Side-chain swaps in a nanobody against an EsaB/YukD family protein

The target is an EsaB/YukD family protein from Lachnospiraceae, possibly a single domain of it: MILVDIYIPSVDKNYDFQVNENISVDNLTMEISEMIGNETKSGKIRETEDFMLCSLDQNKVLKKYNTLKDCGIKNGSRLMLV

The starting binder is a nanobody, numbered sequentially along its chain: QVQLVESGGGSVQAGGSLRLSCAASGRTDSIRTTAWFRQAPGKERENVAVILLKYGTIYYAESVKGRFTISRDNAKNTVYLQMNSLKPEDTAVYYCAARVTSYGSAMDSSDYHYWGQGTQVTVSS

In silico complex, binder last:
Amino acid sequence: MILVDIYIPSVDKNYDFQVNENISVDNLTMEISEMIGNETKSGKIRETEDFMLCSLDQNKVLKKYNTLKDCGIKNGSRLMLV
Amino acid sequence: QVQLVESGGGSVQAGGSLRLSCAASGRTDSIRTTAWFRQAPGKERENVAVILLKYGTIYYAESVKGRFTISRDNAKNTVYLQMNSLKPEDTAVYYCAARVTSYGSAMDSSDYHYWGQGTQVTVSS
Repeated sequence: MILVDIYIPSVDKNYDFQVNENISVDNLTMEISEMIGNETKSGKIRETEDFMLCSLDQNKVLKKYNTLKDCGIKNGSRLMLV
Repeated sequence: QVQLVESGGGSVQAGGSLRLSCAASGRTDSIRTTAWFRQAPGKERENVAVILLKYGTIYYAESVKGRFTISRDNAKNTVYLQMNSLKPEDTAVYYCAARVTSYGSAMDSSDYHYWGQGTQVTVSS
């Protein structure tokens, strides 16, 4: 388990998440979007495929099917969900 | 339907510890998310901690990070909140809640389908 900070611009908040570092990027993205709730302008729920998980420390978009460990994400890593 | 029963609340001095339990019964296989909320007098109900049951992803409110730990015993259908280093500002009624769909927000109390009765936590200085 690692602790990561995830900034979510759509709600303008940082969240502390405790996650297994072997979780894939797309599974983490799905769980975060589910947790936060993703409504578009008409109350429409965004699909998880529309989100990108980015590393603020590495300044790059993380690949969907890689694990956080594969992407070099560690305790204290700063992420952004867009 | 799902029933939630909370236990473990009480009074403690600042710096102390309490452990809350939320036992689920009924259609517990339908539960996707379990969360703890709290409501202090004169304040809005706020999210404290969330556990998403599929992958075990956990969220903590900033105010409780490092002091509170949410955990789960799947065999007992029970979610726990270990509260350490308690402060007077943690005084509130604590509620366990369960969400059975992914629609809405796991941080928004209005999106939770089942609620426990609440348990009082009082932290004196």

All structures and outcomes are computed, with each effect coming from a comparison of predicted interfaces rather than a measurement.

1. Once K54A is made, the binder is predicted to grip the target far more loosely than its parent, the best design so far. K54, in the binder's CDR2 loop, only grazes target E31, yet the alanine variant has no reliable docked position. Losing a positive charge near that glutamate may matter, but so faint a contact does not explain the drop. The parent stays.

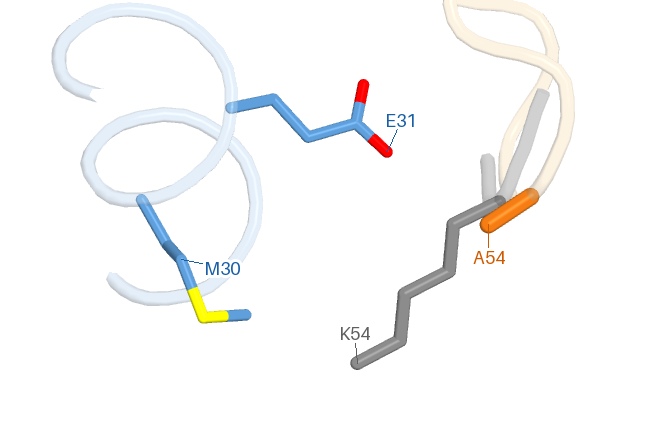
K54A overlaid on the parent's pose near target M30 and E31, with the old side chain gray, the new one orange and target residues blue. Throughout, dashed lines are the polar contacts of just the one model drawn; the description keeps to bonds found in a majority of the models.

2. Y55S may render the binder far more potent at binding, the prediction says. This CDR2 tyrosine lies against target I23, N27 and E31, hydrogen-bonding to N27 and, through backbone, to E31. Serine bonds only to E31, and binder T57 stops leaning on that glutamate. However, in CDR3, binder A106 gains a backbone bond with target E34, and binder M107 reaches target F17. Removing the ring probably lets the whole binder settle better. This variant becomes the parent.

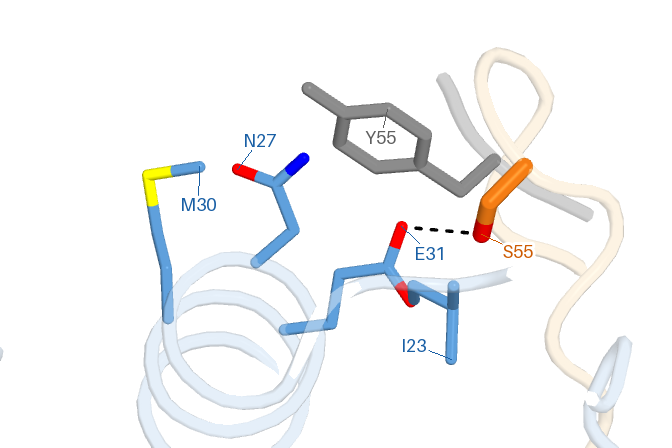
Y55S beside target I23, N27, M30 and E31.

3. The swap is I58F, and the predicted hold on the target is much looser. I58 in CDR2 pairs its backbone with that of Q18, on a target strand. Phenylalanine touches target M1 instead and loses the pairing, suggesting that the rigid ring pushes the backbones apart. The swap is dropped.

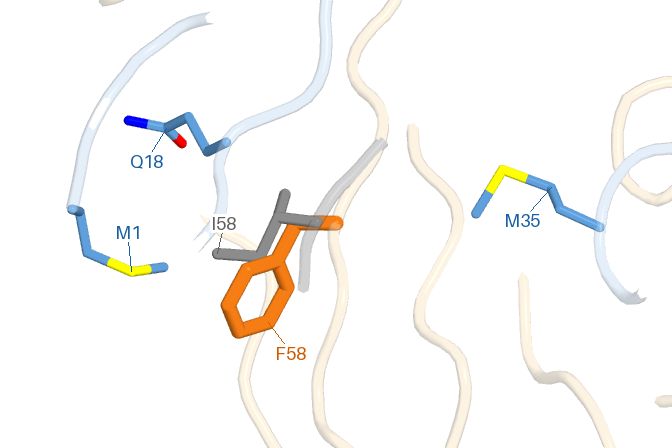
I58F with target M1, Q18 and M35.

4. The S105D variant loses much of its predicted affinity. S105 in CDR3 hydrogen-bonds to the backbone of target M35, near the end of a helix, while the aspartate variant cannot be placed with certainty. Helix ends like this expose carbonyl oxygens, which welcome a hydroxyl and would likely repel a carboxylate. Serine stays.

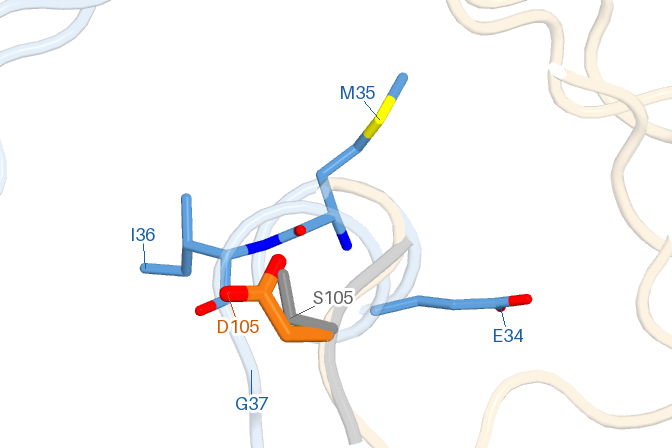
S105D overlaid on the parent's pose beside target E34, M35, I36 and G37.

5. G104R yields a binder expected to grip far less firmly than the parent. This CDR3 glycine skims target S33, E34, G37, N38 and E39, and with arginine no dependable complex emerges. Despite the acids nearby, the turn probably needs glycine's small size or backbone freedom, so the parent stands.

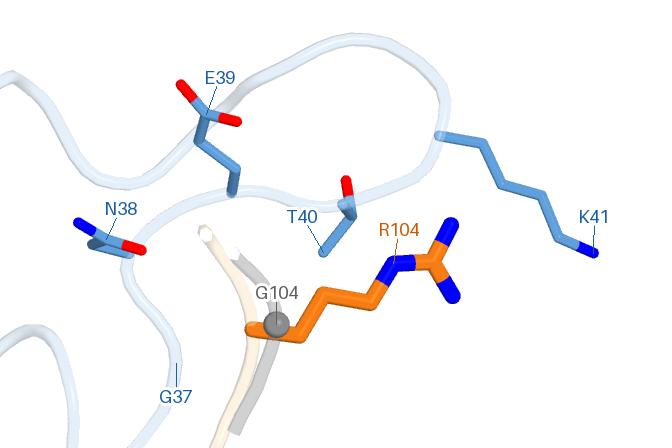
G104R overlaid on the parent's pose near target G37, N38, E39, T40 and K41.

6. Following T57R, the modelled complex shows severely impaired binding. T57 in CDR2 hydrogen-bonds to target E31. Arginine could in principle form a salt bridge there, but the variant finds no convincing fit, perhaps because the site is too tight for a long side chain. Threonine is kept.

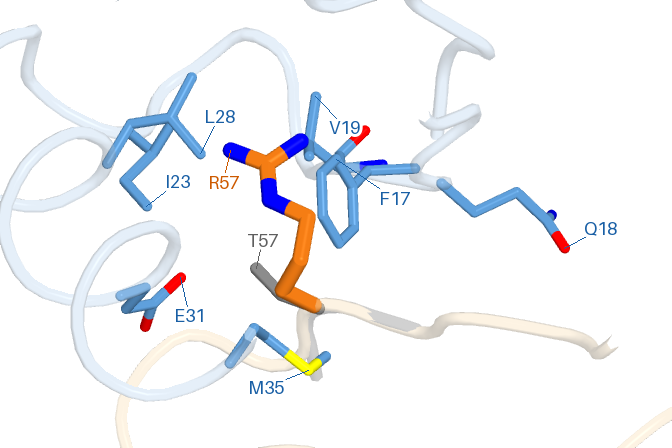
T57R overlaid on the parent's pose among target F17, I23, L28, E31 and M35.

7. With Y59D in place, the predicted grip is far looser than the parent's. Y59 in CDR2 rests against target Y15, F17 and M35, and the aspartate variant's placement is uncertain. Trading a broad ring for a short, charged group plausibly leaves this hydrophobic patch poorly covered. The swap is discarded.

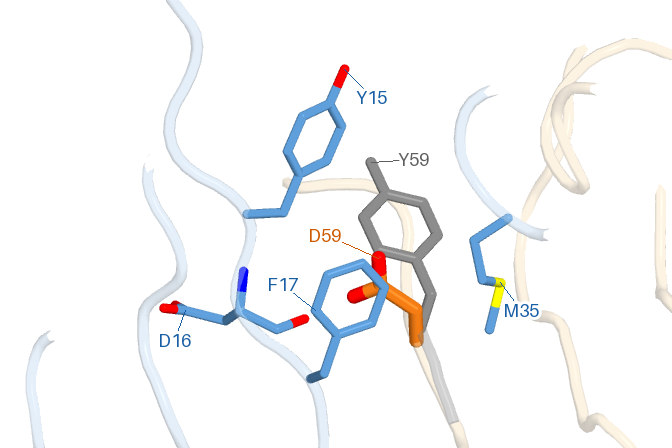
Y59D overlaid on the parent's pose at target Y15, D16, F17 and M35.

8. S55P is expected to make the binder much less potent at binding. Binder S55 hydrogen-bonds to target E31, whereas proline gives no trustworthy arrangement. Proline has neither a hydroxyl nor a backbone NH to donate, and it may also distort CDR2. Serine remains.

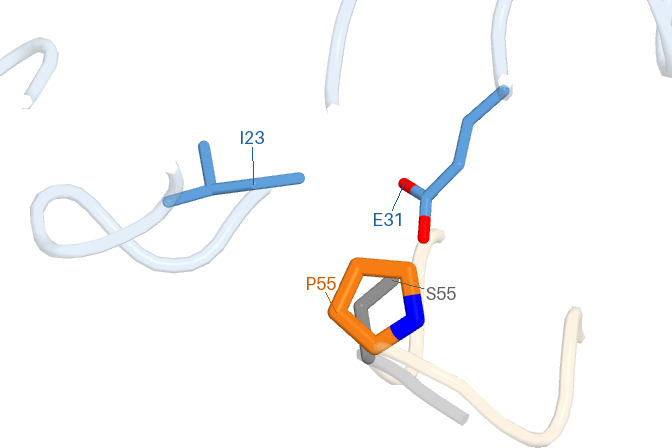
S55P overlaid on the parent's pose near target I23 and E31.

9. The change is S102E, and the computed hold is far looser. S102 in CDR3 sits against target E34, and with glutamate the docking becomes unreliable. Repulsion between neighboring negative charges is the likely cause. The parent is unchanged.

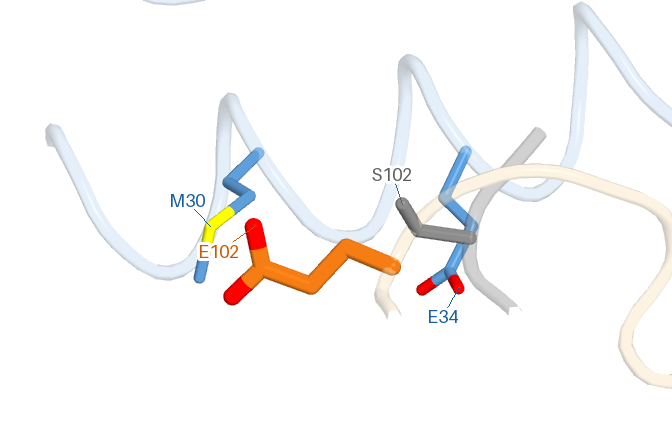
S102E near target M30 and E34.

10. The V50M variant suffers a large loss of predicted affinity. Valine and methionine at this CDR2 position both touch target M35, and the variant adds a bond from binder R99 to the backbone of target E34. But binder Y59 and M107 both lose target M35, and M107 also loses target F17. Methionine seems to disrupt its neighbors' packing, so valine stays.

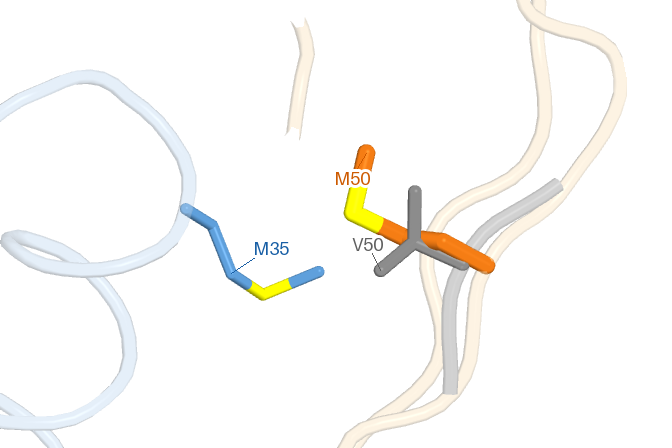
V50M against target M35.

11. R32Y gives a binder predicted to grip far less firmly. R32 in CDR1 forms a salt bridge with target E34. Tyrosine still touches and hydrogen-bonds to that glutamate, but without the charge attraction. That may contribute, though the contacts hardly account for so large a loss. Arginine is retained.

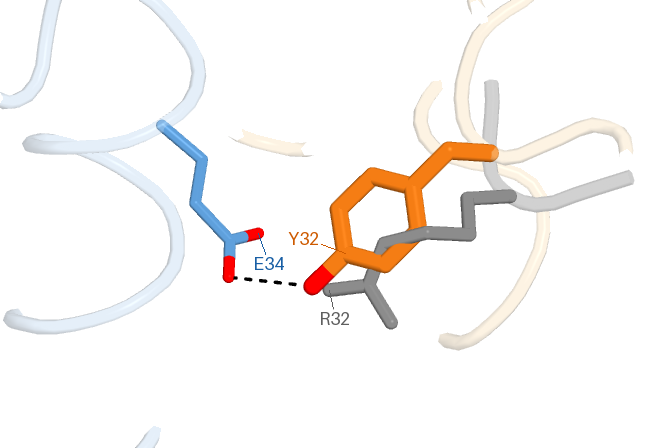
R32Y beside target E34.

12. Following L52E and S55R together, predicted binding is badly impaired. In the parent's CDR2, L52 lies against target E31 and M35, while S55 bonds to E31. The double variant has no credible docked position. An acid beside target E31 and renewed bulk at binder position 55 are both suspects, and this step cannot separate them. Neither is kept.

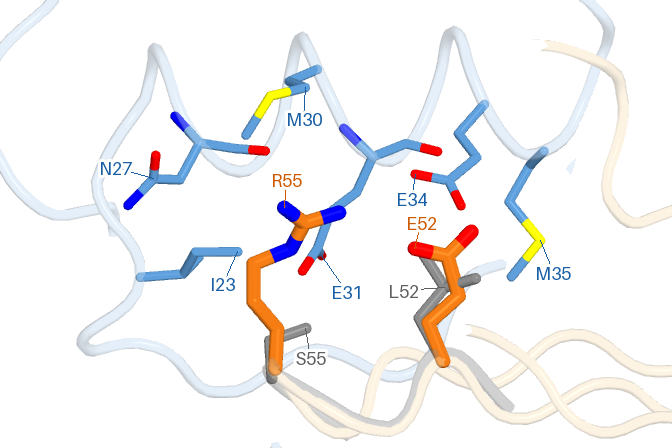
L52E and S55R overlaid on the parent's pose near target I23, N27, E31, E34 and M35.

13. Once Y103K is made, the binder is expected to grip more tightly than the parent. This CDR3 tyrosine only brushes target N38 and E39. Lysine lies along target E39 and I45 and forms a salt bridge with E39, while binder S102 and G104 gain backbone hydrogen bonds to target N38. A flexible, positive side chain appears to draw CDR3 against this target loop. This is the new parent.

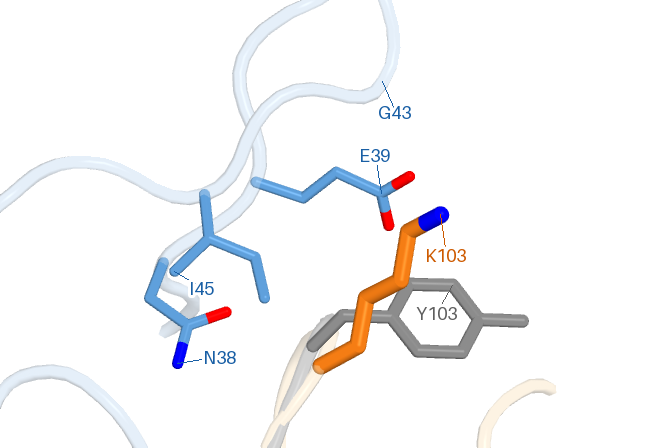
Y103K with target N38, E39, G43 and I45.

14. I58L leaves the binder about equally potent in predicted binding. Leucine keeps isoleucine's backbone pairing with target Q18 and adds side-chain contact with target M1 and Q18. Binder K65 also settles against target D16, and binder K103 bonds to the backbone of target G43, without net benefit. Set beside step 3, this suggests that preserving the pairing is what counts. Isoleucine stays.

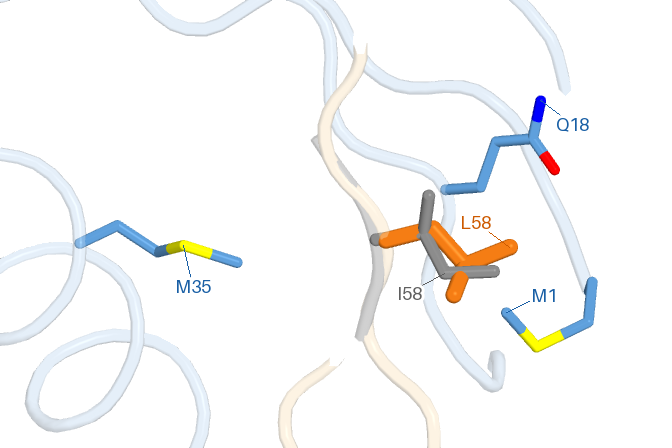
I58L with target M1, Q18 and M35.

15. The swaps are V50Y and S55G, and the modelled hold is looser. Binder Y50 touches target M35 as valine does, and binder G55 replaces serine's bond to target E31 with a backbone one. Binder T57 gains contact with target E31, and I58 with target M1, but binder S102 leaves target E34. Neither swap can be blamed alone. The loss is milder than with the smaller methionine in step 10, so bulk at position 50 is not the whole story. Both are dropped.

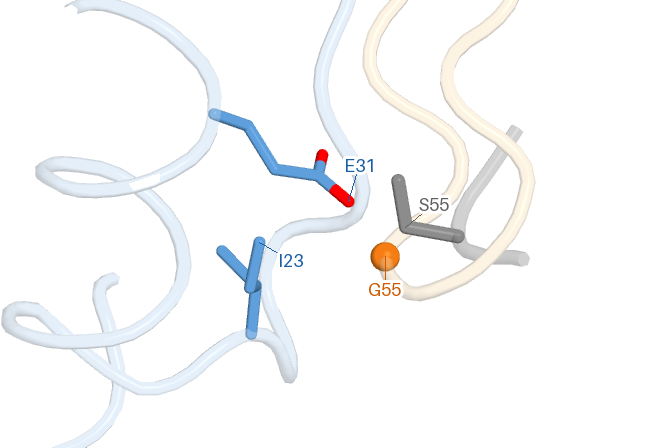
S55G near target I23 and E31.

16. The A106P variant sheds a great deal of predicted affinity. A106 in CDR3 makes backbone hydrogen bonds with target E34 and M35. Proline still touches M35, but lacks a backbone NH and loses those bonds, which probably unseats the loop. Binder V50 and Y59 also leave target M35, and binder R32 loses its salt bridge, although binder K65 moves against target D16. Alanine is kept.

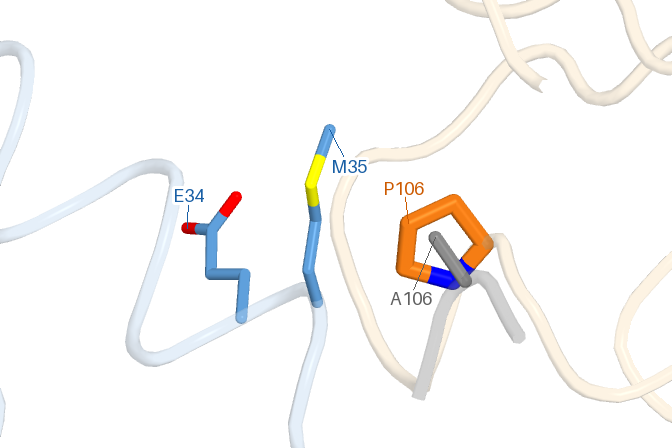
A106P beside target E34 and M35.

17. S102T with D111Y yields a binder predicted to grip more firmly than the parent. Both lie in CDR3. Threonine keeps serine's contact with target E34 and its backbone bond to target N38. Binder D111 has no lasting target contact, whereas tyrosine lies against target E39 and hydrogen-bonds to it. Removing an acid near E39 may also help, but neither swap is tested alone. The gain comes despite losing binder R32's salt bridge and binder M107's backbone bond with target M35. Both swaps are carried forward.

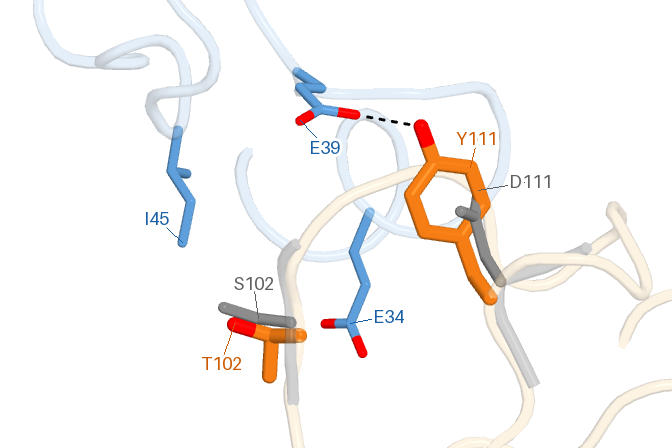
S102T and D111Y with target E34, E39 and I45.

The best design carries Y55S, Y103K, S102T and D111Y. It has a confidently modelled interface and is predicted to bind far better than the start: QVQLVESGGGSVQAGGSLRLSCAASGRTDSIRTTAWFRQAPGKERENVAVILLKSGTIYYAESVKGRFTISRDNAKNTVYLQMNSLKPEDTAVYYCAARVTTKGSAMDSSYYHYWGQGTQVTVSS

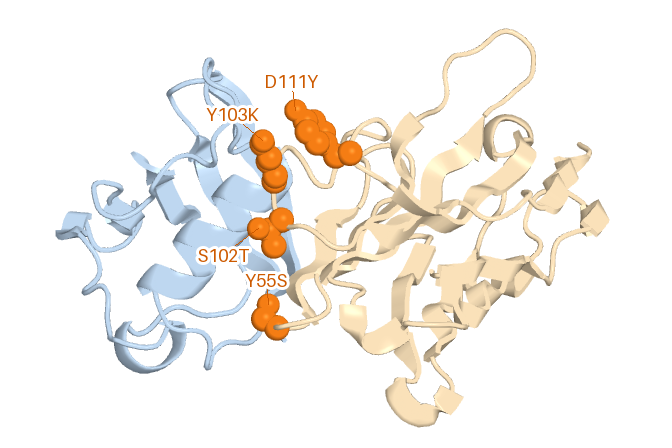
The whole final complex, with the target pale blue, the binder pale orange and the changed side chains as orange spheres.

The predictions favor a binder that covers target M35, F17 and Y15 with hydrophobic side chains, here V50, L52, Y59, A106 and M107. Around that patch they favor small hydroxyl residues at binder positions 55 and 57 for target E31, and isoleucine or leucine at 58, which preserve backbone pairing with target Q18. Binder K65 adds a salt bridge to target D16.

In CDR3, the predictions favor serine or threonine at 102, glycine at 104, serine at 105 and alanine at 106, which together hydrogen-bond to target E34, M35 and N38. Target E39 suits lysine at binder 103 and possibly tyrosine at 111. Binder K54 and R32 are worth keeping, although the contacts do not fully say why.

They disfavor acids at binder 59, 102 and 105, proline at 55 and 106, tyrosine at 55, phenylalanine at 58 and methionine at 50. Positive charge is no general remedy for this acidic surface: lysine is favored at 103, but arginine is strongly disfavored at 57 and 104, where room appears scarce.